# Shaping a minibinder against UspA

UspA is a universal stress protein, a member of a family that helps bacteria endure harsh conditions. The site considered here combines a largely hydrophobic helical face with neighboring strands and loops.

Target sequence: MSRLKLLIAYDGSPNARAAVATAAELFPGAEATLLYARQYMEGFAAHLEGHPALEKLGELDAATLDASELIAVQGAELARSLGLDADPRVSSTMATASEVIVEAAEELESDLIVLGSRGRRGLAATLLGSTSAEVLHHATRPTLVIPSDEIALARRRVRASAESESREDTTPAAAG

Starting 64-residue minibinder: MSIVERVKATIEAADELYKENPSKVVEFFKEVLEEFLKMYESGEITEEELKEALEGLLRIFEPQ

Structure prediction before any mutation:
Amino acid sequence: MSRLKLLIAYDGSPNARAAVATAAELFPGAEATLLYARQYMEGFAAHLEGHPALEKLGELDAATLDASELIAVQGAELARSLGLDADPRVSSTMATASEVIVEAAEELESDLIVLGSRGRRGLAATLLGSTSAEVLHHATRPTLVIPSDEIALARRRVRASAESESREDTTPAAAG
Amino acid sequence: MSIVERVKATIEAADELYKENPSKVVEFFKEVLEEFLKMYESGEITEEELKEALEGLLRIFEPQ
């Protein structure tokens, strides 16, 4: 009777956009929270009180907040354009992104957590799926990880090859 | 790779990212990291403090 409630982690990346699109396809009309987990930038440098870099760090922190809000709003707008009943959310924390996602899902009583896979882009090269892996280790709610289009296409080719090999094994060759 | 080499490589990567997609976040990220490198080179902070700054700043770009 009630609509599904999705928590969609969204960082504006191509993979995150694809995850929103897939979620909208699979769960038309669902409620969705587009969540960006933002870390406070000042926590790691608190012991440097008085250093000139801390003023610049404060400026960066303000810029990341503004950027985070825009990302979440754009994610919600995309989700709405695809048929989801979506709202943006930015959660600021000193914890990891995975911790924020798990906590938000509990707070919102989400039915499903939706994550995209992450390719290597920009300044941070992380292992594929590190945030996803940590969410899966700690989440108490069903979690869907949506692979990128590139990964999905590669897996489709592998399955097609396996099906062809299986069909050949079961079809007797005509002796010529 | 030394921490100084890592920081300089990160600054160069920030320049490339800015050229592709200008943003205040990337601009300020680069400026903050340059300031920390300058402070390290002047002896105002330690190698470990520079490492902590680099690792903390890179969390901005962790995927979700």

Every structure and outcome below is computed, not measured. Each mutant is built on the current lead, initially the starting design, and all substitutions are in the binder.

## The helical face and its edges

Problem: Would E31→D/E52→D/R59→S make the binder better?

Solution: Probably not; it looks far worse, with no reliable binding pose. The two glutamates only graze the target, whereas R59 packs against and hydrogen-bonds to target Q39, which serine may be too short to reach.

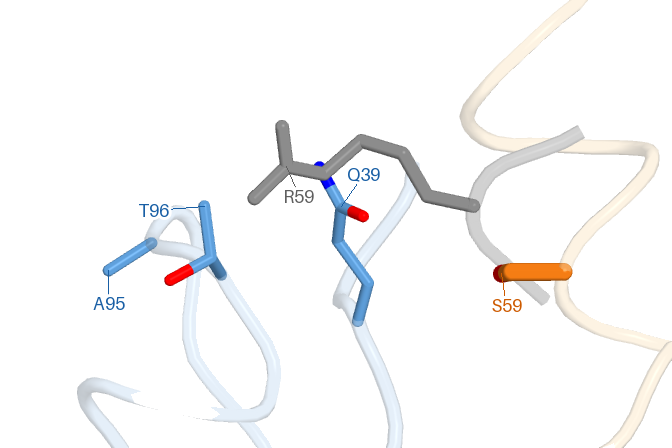
R59→S near target Q39, with the old side chain gray, the new one orange and target residues blue. These views use one predicted model apiece and draw its polar contacts as dashes; the text follows the consensus of the predictions, so the two can differ.

Problem: Does E35→L/P63→L affect binding?

Solution: It seems to: predicted binding weakens sharply, and no clear pose emerges. In the lead, E35 lies against target A53 and K56, and P63 against target R118. Losing a charge near lysine or loosening the tail could be responsible.

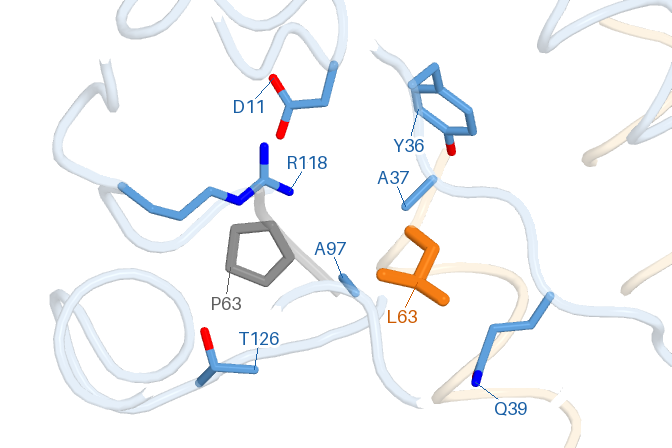
P63→L, overlaid on the earlier pose, near target D11, Y36 and R118.

Problem: True or false: E52→R/L57→M would favor binding.

Solution: False; it is predicted to disfavor binding strongly, leaving the placement uncertain. Both original residues merely brush the target around its F44, so their contacts don't explain the drop.

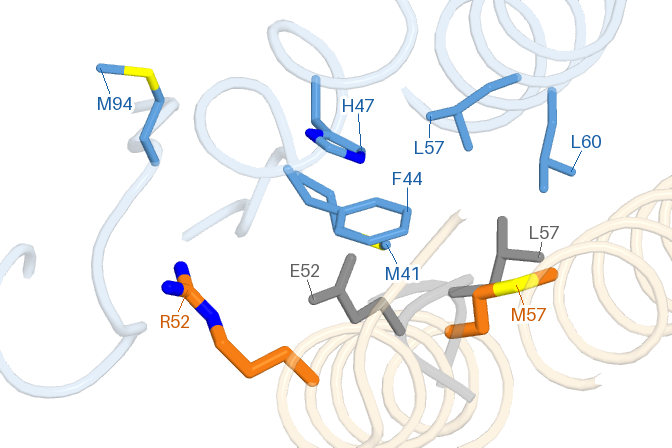
E52→R/L57→M near target M41, F44 and L60.

## The loops and tail

Problem: Does N21→W/F28→I/Q64→Y disrupt association?

Solution: No, predicted association improves, and this mutant becomes the current lead. The pose shifts. N21 has no lasting contact, but W21 packs against target Y36, T64, A67 and I71. Y64 keeps glutamine's hydrogen bond to the target A37 backbone and settles against target A9, Y10, D11 and T131. I28 retains target E59 and L60 but loses A63. The new rings plausibly bury more surface, though no substitution is tested alone.

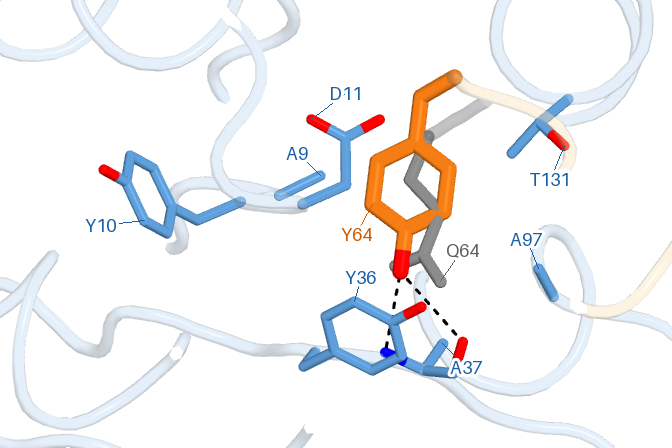
Q64→Y among target A9, Y10, D11, A37 and T131.

Problem: Which binds more strongly, F36→I/M39→E/E62→D or the current lead?

Solution: The lead is predicted to. F36 spans target F44, L48 and L57, while I36 reaches only L48. E39 hydrogen-bonds to target H51 but gives up methionine's contact with L48, and D62 meets target R121. These gains may not repay the lost hydrophobic packing.

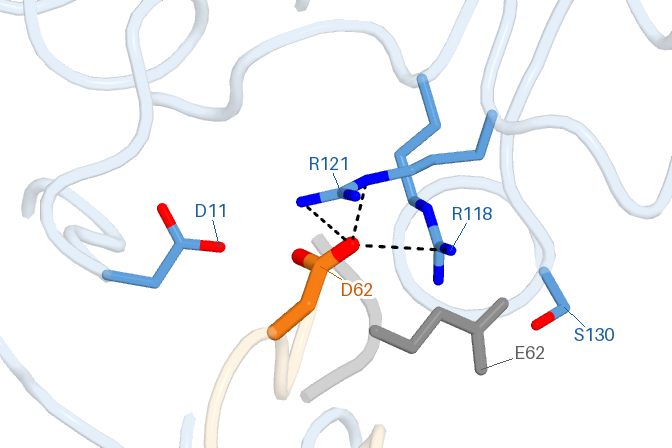
E62→D near target D11, R121 and S130.

## The hydrophobic middle

Problem: Up, down or flat: binding after E20→S/P22→Y/L57→I?

Solution: Far down, the prediction says, with no dependable pose. E20 is peripheral, but P22 rests on target A67 and binder L57 on target M41. Removing proline may unsettle the loop carrying W21.

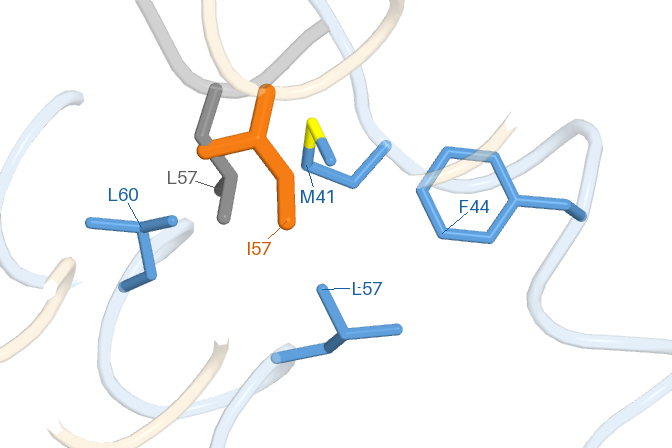
L57→I near target M41 and F44.

Problem: Would V25→S/E35→F/L57→F improve the binder?

Solution: Probably not; it looks much worse and cannot be placed confidently. The original residues pack against target A63, A53 and M41, respectively. Serine sheds hydrophobic surface, and the rings may crowd the interface.

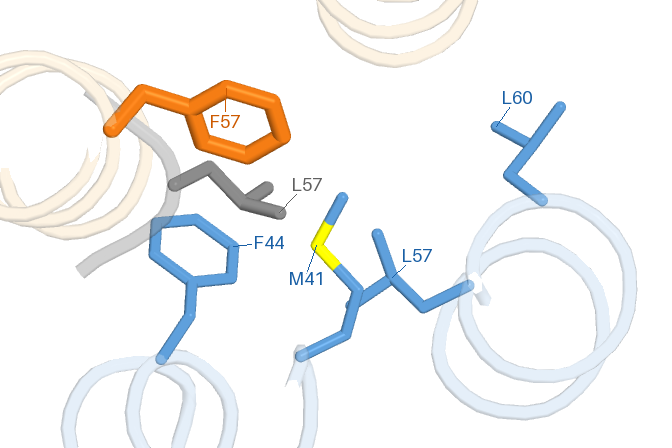
L57→F near target M41, F44 and L60.

Problem: Does F36→V/F61→T/E62→M change binding?

Solution: It seems to: predicted binding weakens. V36 holds target F44 but loses L48 and L57. Position 61 stays marginal, and M62 gains packing against target R120. Shrinking F36 is again a plausible cost.

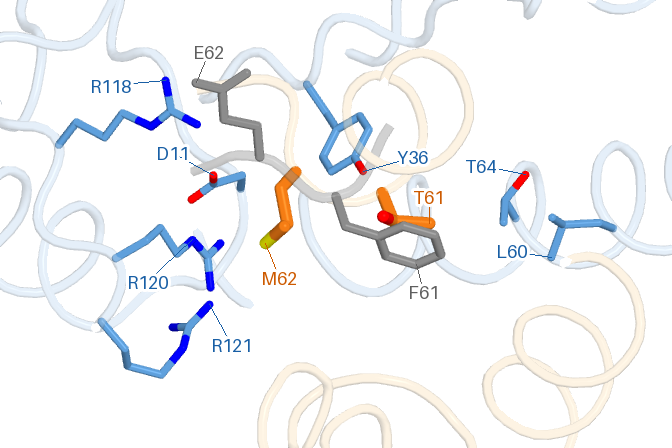
F61→T/E62→M near target Y36, T64 and R120.

Problem: True or false: I28→R/V32→I would favor binding.

Solution: False; modelled binding falls steeply, with no trustworthy pose. Both original residues press on target L60, with V32 also touching target K56 and L57. A charge or extra bulk may fit poorly here.

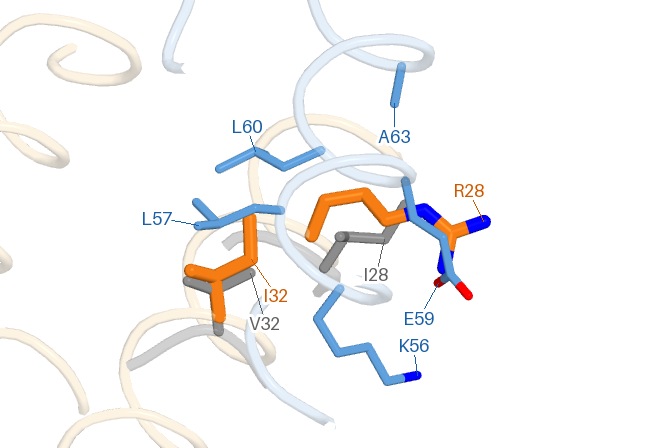
I28→R/V32→I, overlaid on the earlier pose, near target K56, L57 and L60.

## The third helix and tail

Problem: Does G56→R/R59→K disrupt association?

Solution: No, association is predicted to improve, making this the current lead. G56 scarcely reaches target M41, whereas R56 hydrogen-bonds to the target Y40 backbone and packs on target F44. Position 59 only skims target Q39 either way. Arginine's reach is the likelier benefit, apparently outweighing W21's loss of target Y36 and T64.

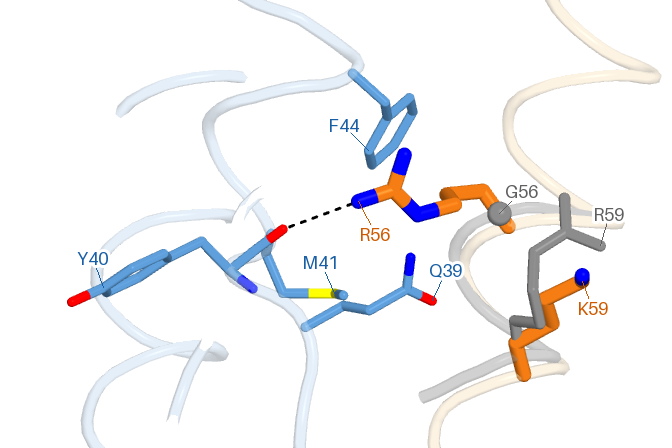
G56→R/R59→K beside target Q39, Y40, M41 and F44.

Problem: Which binds more strongly, E62→D/Y64→F or the current lead?

Solution: The lead, by a wide predicted margin. F64 preserves the ring's packing but lacks the hydroxyl that bonds to the target A37 backbone, and its own backbone hydrogen bonds disappear too. E62's bond to target S130 gives way to an aspartate near the like-charged target D11. Either change could hurt.

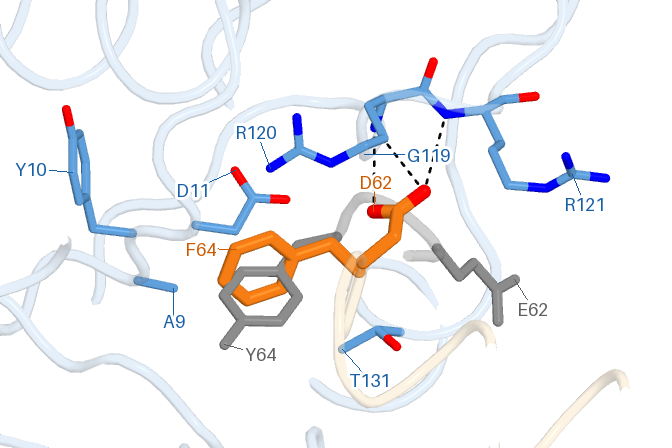
E62→D/Y64→F near target Y10, D11 and T131.

## Both ends of the interface

Problem: Up, down or flat: binding after L17→Y/E35→K/F36→V?

Solution: Predicted binding is well down. Unlike L17, Y17 engages target R120 and R121. However, V36 trades broad packing on target F44, L48, A53 and L57 for L54 alone. K35 still touches target A53, but brings positive charge near target K56, a possible further cost.

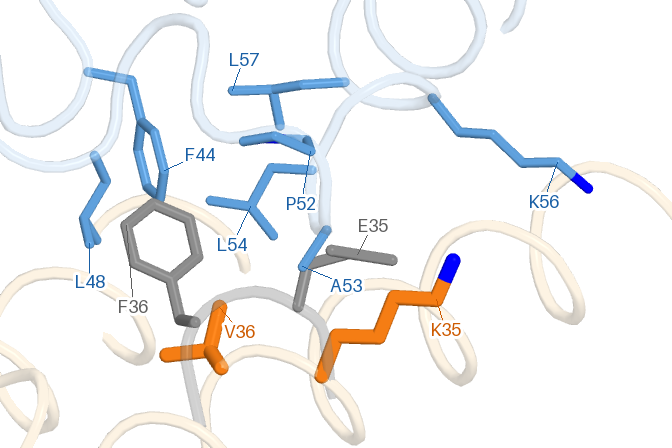
E35→K/F36→V near target F44, A53, L54 and K56.

Problem: Would E20→M/P63→T make the binder better?

Solution: Probably not; it looks far worse, and its pose is unresolved. E20 hardly meets the target, while P63 packs on target R118. As with P63→L, losing proline's rigidity may let the tail wander.

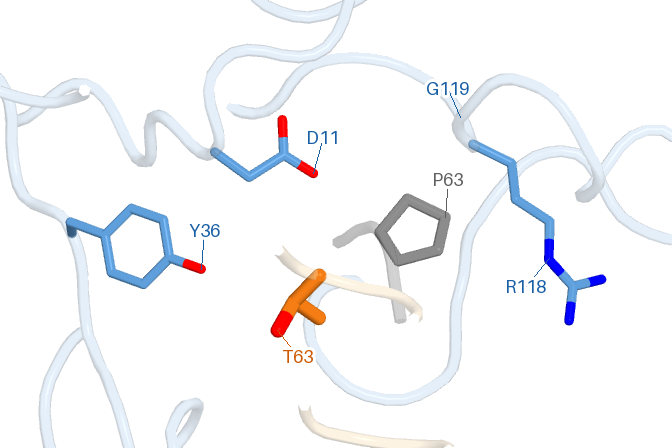
P63→T, overlaid on the earlier pose, near target D11 and R118.

Problem: Does I28→V/M39→R/Y64→D affect binding?

Solution: It seems to: predicted binding drops heavily, with no credible pose. Valine offers less surface to target L60, and arginine replaces a hydrophobic contact with target L48 and H51. Aspartate removes the Y64 ring and may repel target D11.

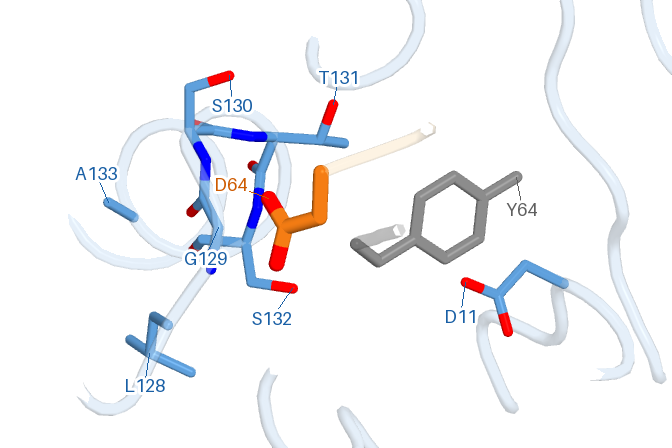
Y64→D, overlaid on the earlier pose, near target D11, T131 and S132.

Problem: True or false: A9→E/I28→M/I45→L would favor binding.

Solution: True, by prediction, and this mutant becomes the current lead. M28 keeps target E59 and L60 and adds A63, perhaps through its longer, flexible side chain. Positions 9 and 45 make little or no contact before or after. Elsewhere, binder Y18 and E20 engage target R120, while binder E31 loses a salt bridge to target K56, so the gain may be partly indirect.

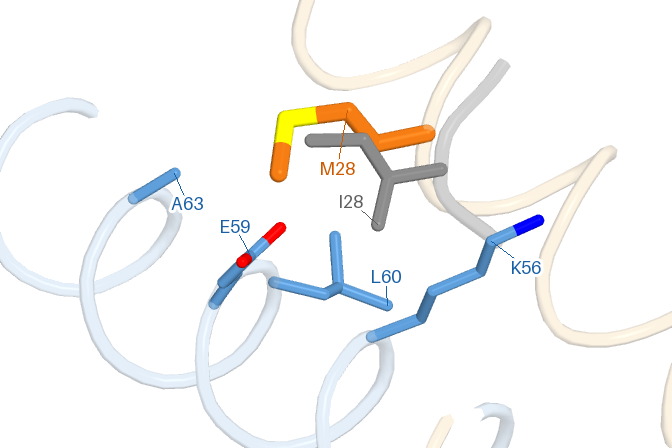
I28→M against target E59, L60 and A63.

Problem: Does F29→N/E35→K/Y64→H disrupt association?

Solution: Yes, severely in the prediction, which finds no convincing pose. Asparagine replaces a ring packed on target L60, and lysine reverses the charge that now pairs with target K56. Histidine probably cannot match Y64's reach to the target L35 and A37 backbone.

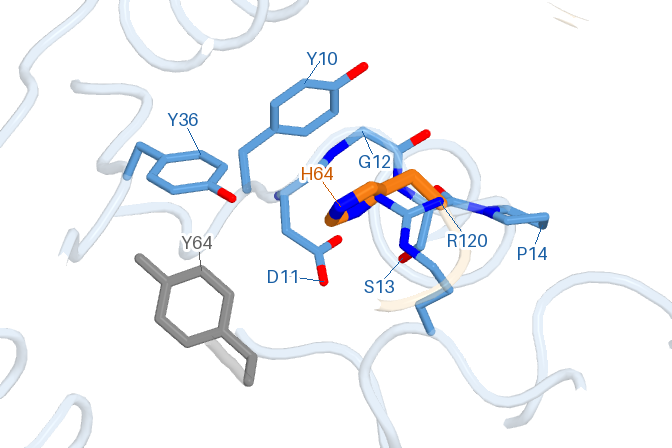
Y64→H, overlaid on the earlier pose, near target Y10, D11 and Y36.

Problem: Which binds more strongly, R56→E/K59→L/Y64→F or the current lead?

Solution: The lead is predicted to be far stronger. The mutant's pose shifts. E56 touches target F44 but loses arginine's hydrogen bonds to the target Y40, M41 and E42 backbone. F64 still packs but forfeits the bonds to target L35 and A37, and position 59 remains marginal. Losing both polar anchors is the likely explanation.

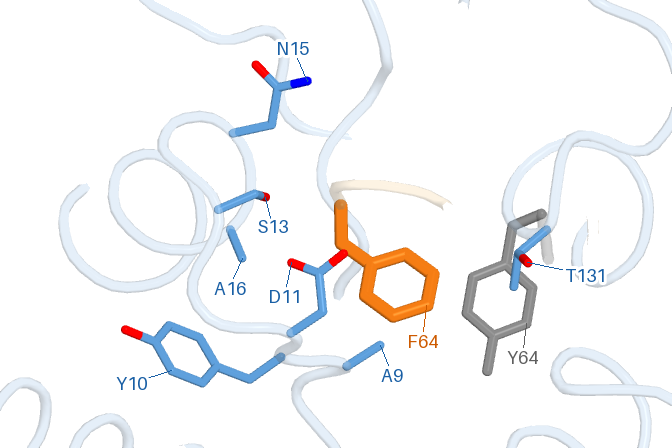
Y64→F near target A9, Y10, D11 and T131, with the old binder overlaid on the new pose.

## The whole interface

The best design carries N21→W/Q64→Y, G56→R/R59→K and A9→E/I45→L, with position 28 going from phenylalanine through isoleucine to methionine. It is predicted to bind far better than the start, with a confidently modelled interface.

Final sequence: MSIVERVKETIEAADELYKEWPSKVVEMFKEVLEEFLKMYESGELTEEELKEALERLLKIFEPY

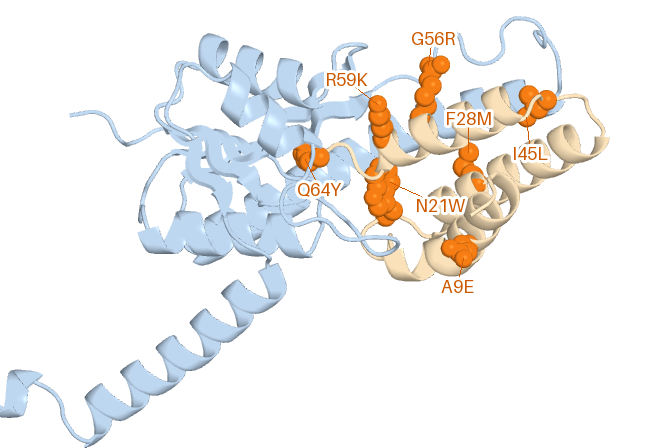
The final complex, with the target pale blue, the binder pale orange and side chains that differ from the start as orange spheres.

Every mutant combines substitutions, so individual roles remain inferences. The predictions favor hydrophobic coverage of the target's helical face: W21 against target T64, A67 and I71; M28, F29 and V32 around target L60; and a large aromatic at 36 against target F44 and L57. Binder L57 and I60 cover target M41.

They also favor side chains that reach and hydrogen-bond to target backbone: R56 at target Y40 to E42, and Y64 at target L35 and A37. Around the rim, glutamates at 20, 35 and 62 complement target R120, K56 and R121.

The predictions argue against shrinking F36, removing the Y64 hydroxyl, replacing P63 or binder L57, and putting positive charge at 35 or polar side chains against target L60.